# Fitting a nanobody to a methionine-rich bacterial surface

How do you grip a surface that is greasy, flexible and partly charged? This site, on a bacterial virulence factor domain-containing protein, mixes pliable methionines with aromatic rings, arginines and exposed backbone. A binder has to cover nonpolar surface without leaving buried polar groups short of partners.

All structures and binding effects here come from a prediction model, not from lab experiments.

Target sequence: MATYQILYWGHLPMRVRATDINGQKYAELSPRFMEAMNRASKLHGMDGTVMFRWGPPQEREGTAEEVLAQVIKELDEKFPDEIPLTPPEE

Starting nanobody: QVQLQESGGGLVQAGGSLRLSCAASGTTSRPLLEGWYRQAPGKEREFVAAILLGRLPTYADSVKGRFTISRDNAKNTVYLQMNSLKPEDTAVYYCAVQPDSDNVSPDNFYWGQGTQVTVSS

Predicted complex (target, then binder):
């Protein structure tokens, strides 16, 4: 059993952290997410409306390493290869 | 807890240059954001420049090509090189850091006390 959280910049997942009995571990999303953040930050600016935030904690069976790998894969599969620069509409 | 101390502000003529420094003390694990904001009299605080996730510099449109943000890891110090200064750059400049360790914080940033930059025509 591990607890995990996803770090977002706006709508973009950037990092996952997971904690089990052995401690806390981190994993980064694939480079295309950083590239999307780079392009989006140049388009929308940094005027305090879009900032890094950790999402709510969630639980999942497995070690921290196993949960990180699962969550990273799921997030990667949720997004198209070319990530939108504009946050999703309503 | 992180403490931030800005320096390098002052009075300069239009077209001139200044270099701001922000020395951080206290413990912070790899910050999510390190940057500069500014506030002119009668205006809201606005973004100037930041380094995201320790490696991605980003700039407000009004300063692109004129300002450069950088970091010296050995000194735990962030710099803002300001070239081709204009009177509209006149403001108090604040250093800001968003740490990685905070799960939920209504105030996600640590702020410096500010340094005045005045650009005369």
């Amino acid at each position: 059993m591990a607890t995990y959280q996803i770090l977002y910049w706006g709508h973009l997942p950037m990092r996952v952290r997971a904690t089990d009995i052995n401690g806390q571990k981190y994993a980064e999303l694939s480079p295309r997410f950083m590239e999307a953040m780079n392009r989006a930050s140049k388009l929308h600016g940094m005027d305090g409306t879009v900032m890094f935030r950790w999402g709510p904690p969630q639980e999942r069976e497995g070690t921290a390493e196993e949960v990180l790998a699962q969550v990273i894969k799921e997030l990667d599969e949720k997004f198209p290869d070319e990530i939108p620069l504009t946050p999703p509409e309503e | 807890q992180v403490q931030l101390q800005e320096s390098g502000g002052g009075l300069v003529q239009a077209g001139g240059s200044l270099r701001l420094s922000c020395a951080a003390s206290g413990t912070t694990s790899r910050p999510l954001l390190e940057g500069w904001y500014r506030q002119a009299p009668g205006k809201e605080r606005e973004f100037v420049a930041a380094i995201l996730l320790g490696r991605l510099p980003t700039y407000a449109d009004s300063v692109k090509g004129r300002f450069t943000i950088s970091r010296d890891n050995a000194k735990n110090t962030v710099y803002l090189q300001m070239n081709s200064l204009k009177p509209e750059d006149t403001a108090v400049y604040y250093c800001a850091v968003q740490p990685d360790s905070d799960n939920v914080s209504p105030d996600n940033f640590y702020w410096g006390q500010g340094t005045q930059v005045t650009v005369s025509s």

Numbering runs sequentially along each chain rather than following an antibody scheme. Each mutant is made from the working design, meaning the best so far, and compared with it.

## 1. R30I

Binder R30, in CDR1, sits near another positive charge, target R15. Predicted affinity after R30I is about the same, so the starting sequence remains the working design. Isoleucine finds no steady partner, and the repulsion it removes probably costs little.

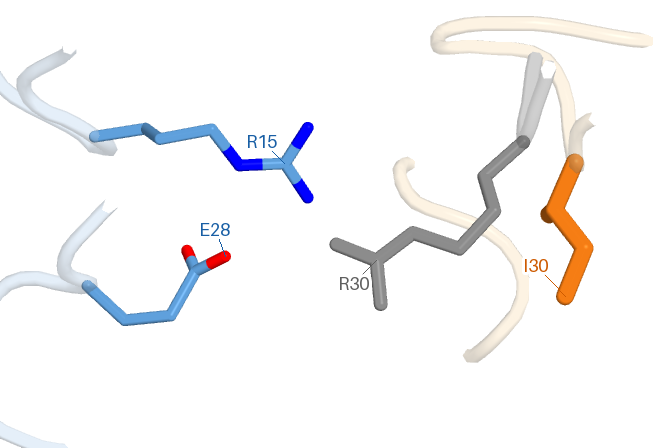
R30I near target R15 and E28, with the old side chain gray, the new one orange and target residues blue. Dashes in these pictures mark polar contacts in a single prediction; a bond that most other predictions lack is treated as absent in the text.

## 2. L32Y

Binder L32, also in CDR1, rests against target L7 and F52. Taken alone, L32Y is predicted to bind less tightly, and leucine stays. Tyrosine reaches the same residues, so its larger ring or polar hydroxyl may simply suit this nonpolar spot less well.

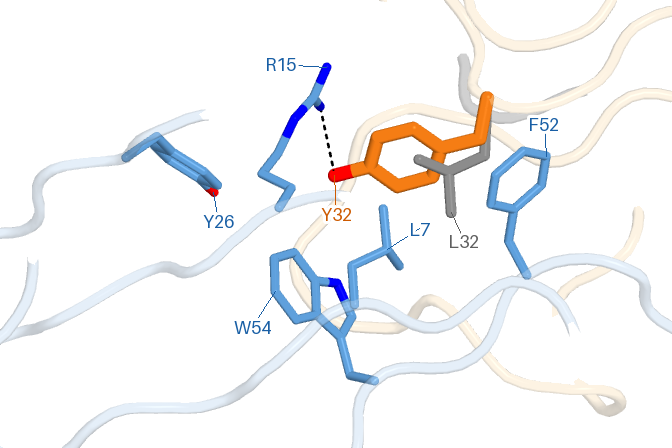
L32Y among target L7, R15, Y26, F52 and W54.

## 3. L53I, D100Q and N103L

Binder L53, in CDR2, touches target M14, M34 and F52. In CDR3, D100 forms a salt bridge with target R15 and a backbone hydrogen bond to target R17, while N103 has no steady partner.

The model estimates that the combination greatly diminishes binding, and it is dropped. The nanobody can no longer be placed reliably. Altered branching at 53 or the lost charge at 100 could be responsible, but the mutations cannot be separated.

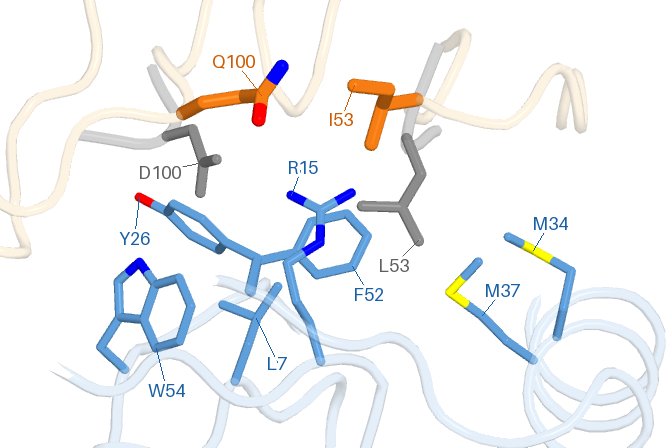
L53I and D100Q laid onto the earlier pose, near target residues including R15, M34 and F52.

## 4. F109L

Binder F109, in CDR3, lies against target M51. With F109L, the nanobody is predicted to bind more tightly, making this the working design. Leucine only grazes target V50, so the contacts do not explain the gain.

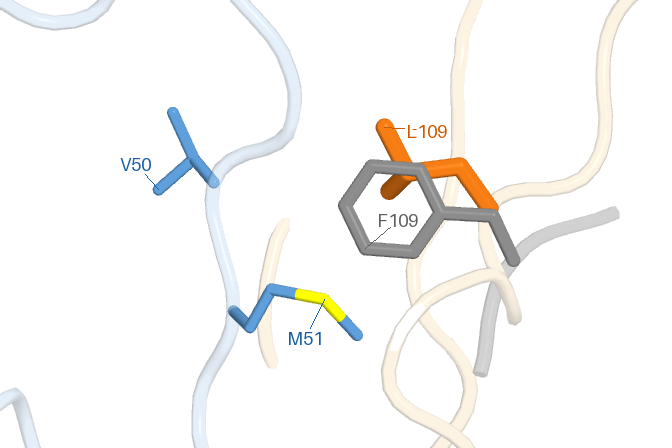
F109L beside target V50 and M51.

## 5. L33F

Binder L33, in CDR1, brushes target M46 and F52. Computed affinity after L33F is essentially unchanged, and the mutation is not kept. The ring meets both residues more fully, but binder R55 loses contact with target M34, so the changes may cancel.

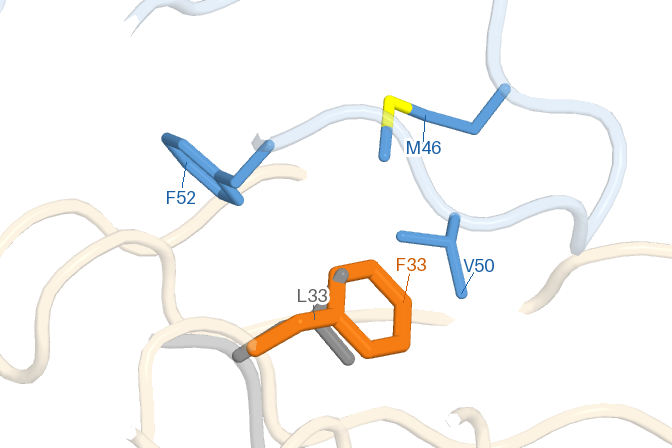
L33F beside target M46, V50 and F52.

## 6. L32Y and R55Y

Binder L32 contacts target L7 and F52, while R55, in CDR2, leans on target M34. The double mutant is expected to bind far less tightly than the working design and is discarded. No dependable pose emerges. L32Y is already unfavorable in the starting sequence, and R55Y may add to the damage, though it is never tested alone.

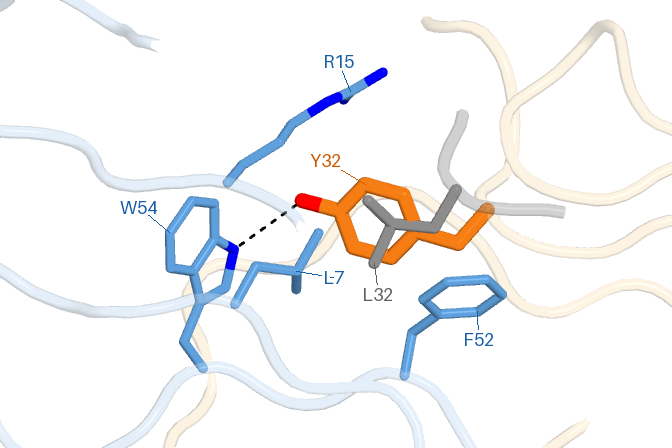
L32Y with target L7, R15, F52 and W54.

## 7. L109D

Binder L109 makes only glancing contact with target V50. The model estimates that L109D weakens binding, so leucine stays. Aspartate skims target M51, and binder S101 gains a backbone hydrogen bond to target R17. Placing a charge beside nonpolar surface plausibly costs more than that bond returns.

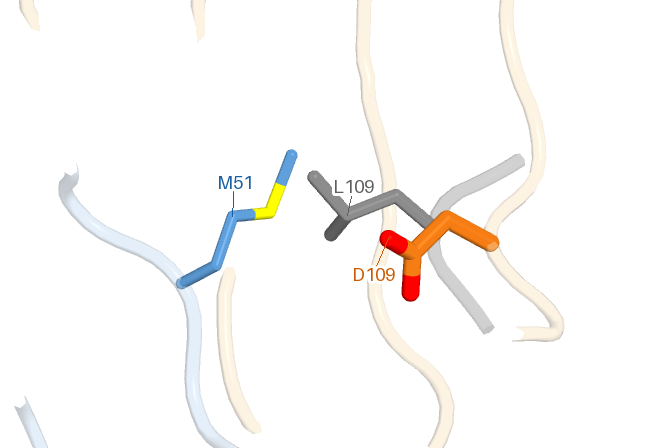
L109D near target M51, with the old binder laid onto the new pose.

## 8. L53V

In the working design, binder L53 nestles among target M14, M34, M37 and F52. For L53V, the prediction is looser binding, and it is set aside. Valine keeps target M34 and F52 but loses M14 and M37, probably because it is a carbon shorter. Binder K64 also moves away from the like charge of target K42, evidently without making up the loss.

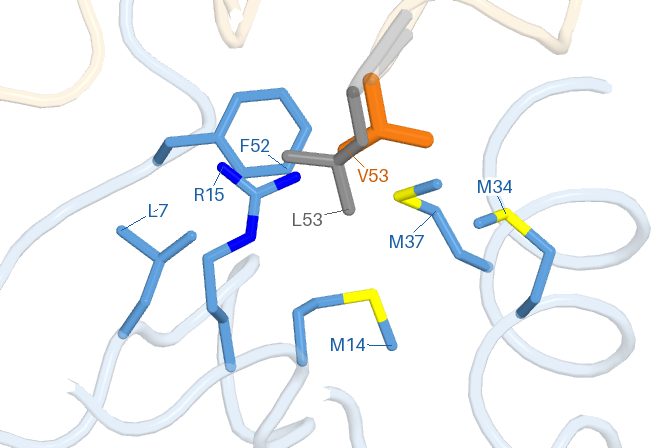
L53V among target residues including M14, M34, M37 and F52.

## 9. N103G and L109Y

Binder N103 has no consistent contact, and L109 just reaches target V50. Predicted affinity after both mutations improves, and this becomes the working design.

Tyrosine lies against target V50 and M51, while glycine has no steady partner. Target R17 trades a salt bridge with binder D102 for a backbone hydrogen bond with binder S101. Either the added packing or a more flexible CDR3 could account for the gain.

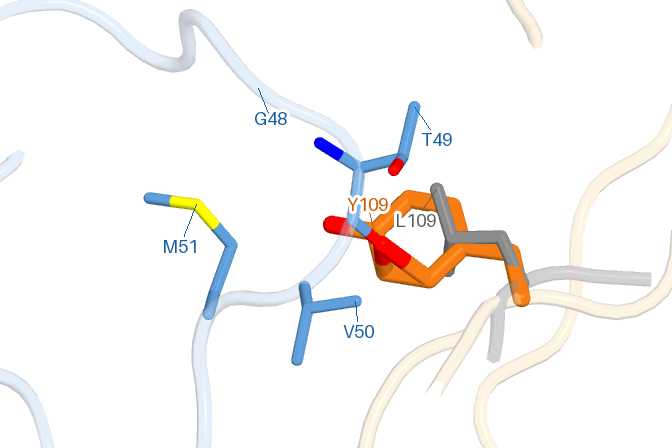
L109Y beside target G48, T49, V50 and M51.

## 10. P31N, T58V and Y109L

Binder P31, in CDR1, has no steady partner. T58, in CDR2, now only brushes target S41 and M46, and Y109 covers target V50 and M51. Taken together, these mutations are predicted to tighten binding, and all three are carried forward.

Valine settles against target M46, N31 stays without a partner, and the restored leucine grazes target M51. Swapping threonine's hydroxyl for a methyl beside methionine is an appealing explanation, but no mutant isolates it.

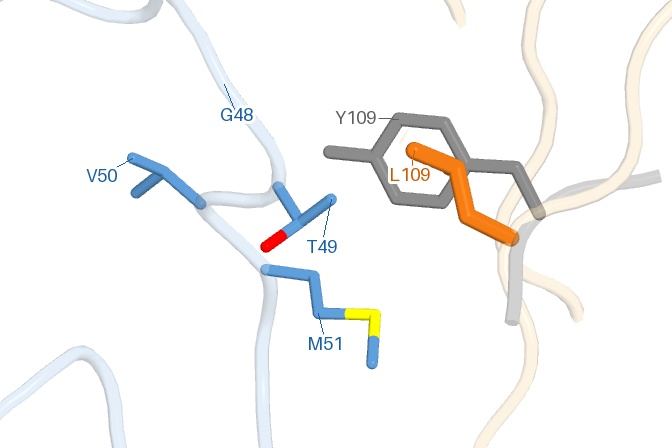
Y109L beside target G48, T49, V50 and M51.

## 11. Q98R

Binder Q98, in CDR3, lies along target M51 and F52 and hydrogen-bonds to the latter's backbone. The model estimates that Q98R sharply diminishes binding, so glutamine stays.

Arginine merely skims target T49, V50 and F52, without that bond. Although binder R30 and L56 gain contacts, binder L52 loses target W9, and binder D100 loses its hydrogen bonds to target Y26 and W54. The longer, charged side chain probably cannot fit where the amide does, unsettling the wider interface.

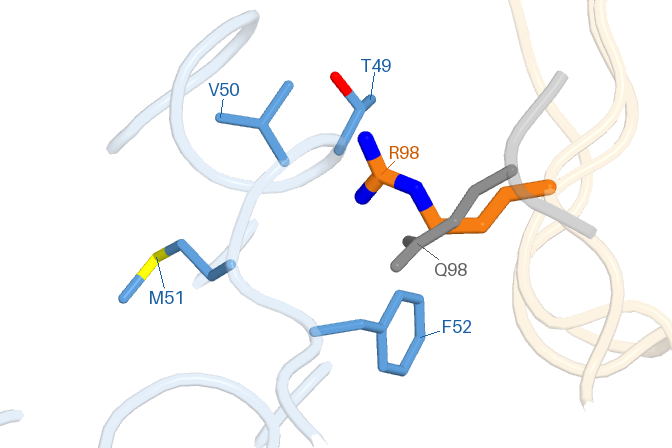
Q98R with target T49, V50, M51 and F52.

## 12. L52F and R55W

Binder L52, in CDR2, sits against target W9, M37 and F52, and binder R55 against target M34. For this pair, the prediction is much looser binding, and neither is kept.

Both rings retain those partners, and the new phenylalanine also reaches target G48, but the pose shifts. Binder framework residues Y37 and F47 engage target G48, while binder F47, L56 and Q98 lose target M46, M34 and M51, respectively. The added bulk may lever the nanobody off these methionines.

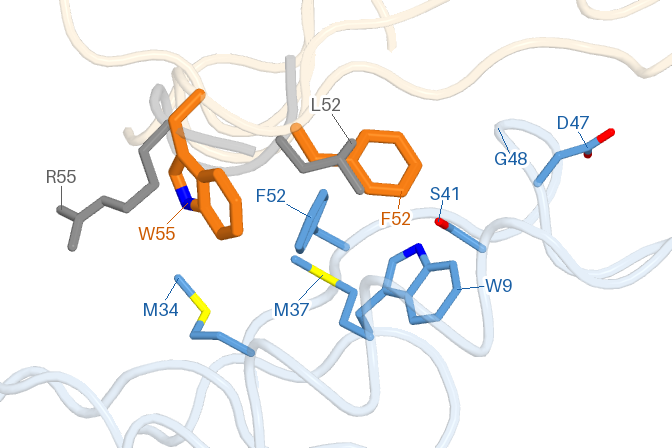
L52F and R55W among target residues including W9, M34, M37, G48 and F52.

## 13. L52I, G103S and D107P

Binder L52 contacts target W9, M37 and F52. In CDR3, G103 now grazes target Q5 and R17, and D107 hydrogen-bonds to the backbone of target W54. Modelled affinity after these mutations is reduced, so the working design stands.

Isoleucine loses target W9, serine brushes target W54, and proline exchanges the hydrogen bond for contact with target M51 and R53. Binder L53 also loses target M37. Poorer CDR2 packing or a stiffer CDR3 could each contribute.

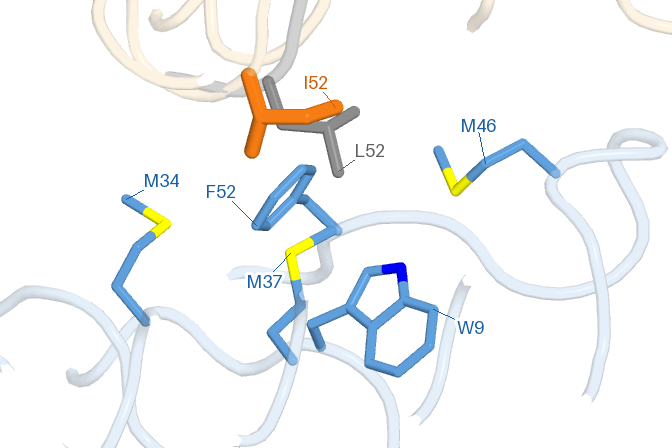
L52I with target W9, M34, M37, M46 and F52.

## 14. G103D

Binder G103 lies just within reach of target Q5 and R17. On its own, G103D is expected to bind less tightly, and glycine stays. Aspartate finds no lasting partner, although binder R30 gains a hydrogen bond to target Y26. The loop may benefit from a backbone shape that glycine adopts more easily.

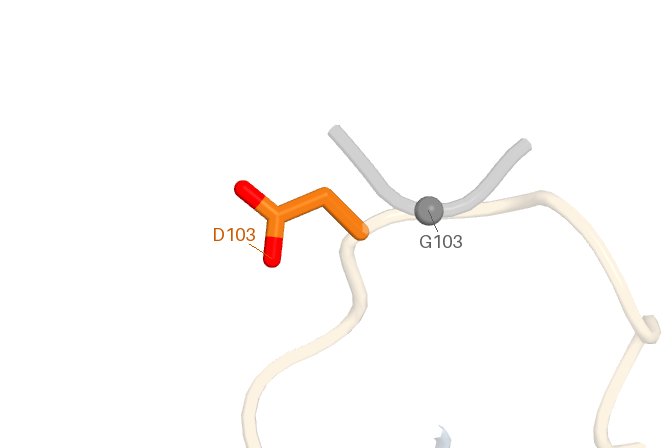
G103D with the old binder laid onto the new pose and no target residue close enough to draw.

## 15. L52V and L109I

Binder L52 touches target W9, M37 and F52, while L109 skims target M51. The model estimates a large loss of binding, and the pair is rejected.

Isoleucine meets target M51 more fully, but valine loses target W9. Binder L53 trades target M37 for target R15, and binder Q98 loses target M51. A side chain too short at 52 is a reasonable suspect, though L109I may share the blame.

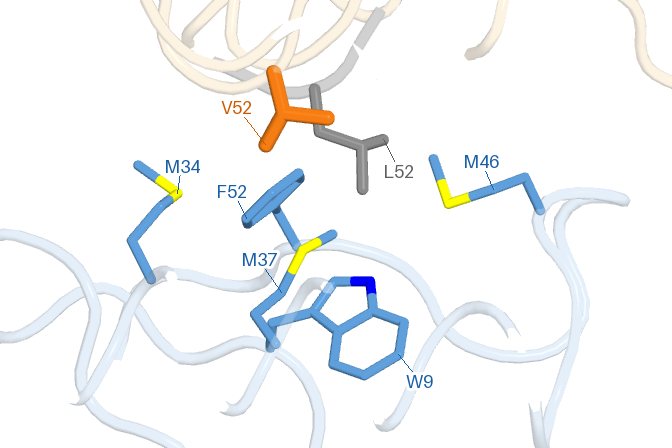
L52V with target W9, M34, M37, M46 and F52.

## 16. L52F

Here binder L52, against target W9, M37 and F52, changes by itself. With L52F, the nanobody is predicted to bind far more loosely, so leucine stays.

The ring keeps those partners and adds target G48. As in mutant 12, binder Y37 and F47 engage target G48, and F47 leaves target M46. Binder D100 also loses its hydrogen bond to target Y26. L52F therefore causes a large predicted loss without R55W, probably because its bulk displaces other contacts.

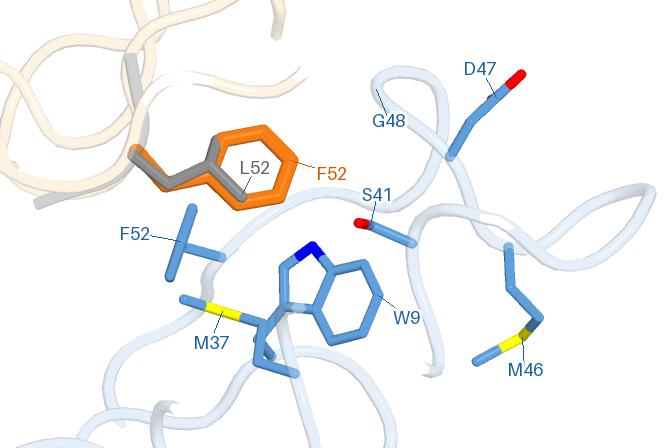
L52F among target residues including W9, M37, M46, G48 and F52.

## What this target wants from a binder

The best design is mutant 10, which carries P31N, T58V, N103G and F109L and is predicted to bind far more tightly than the start, with a confidently modelled interface.

Final sequence: QVQLQESGGGLVQAGGSLRLSCAASGTTSRNLLEGWYRQAPGKEREFVAAILLGRLPVYADSVKGRFTISRDNAKNTVYLQMNSLKPEDTAVYYCAVQPDSDGVSPDNLYWGQGTQVTVSS

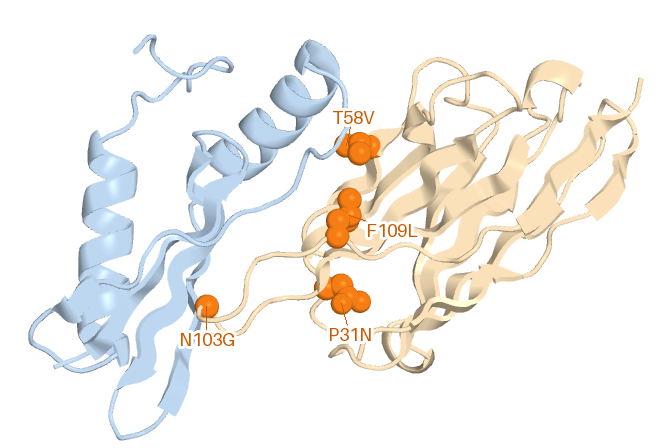
The final complex, with the target pale blue, the binder pale orange and side chains that differ from the start as orange spheres.

The predictions favor leucines at binder positions 32, 52 and 53, surrounding target F52 and reaching target L7, W9 and nearby methionines. Binder F47 and V58 cover target M46, while binder R55 and L56 cover target M34.

Around that core, they favor glutamine at 98, bonded to the backbone of target F52. The best design also pairs binder D100 with target R17, Y26 and W54, and binder D107 with the backbone of target W54, though neither aspartate is tested alone. Glycine appears to suit 103, and leucine beats phenylalanine and aspartate at 109.

They argue against tyrosine at 32, phenylalanine at 52, valine at 53, arginine at 98 and aspartate at 103. Isoleucine and valine at 52 look doubtful too, but appear only in combinations. In this core, shape seems to matter more than extra hydrophobic bulk.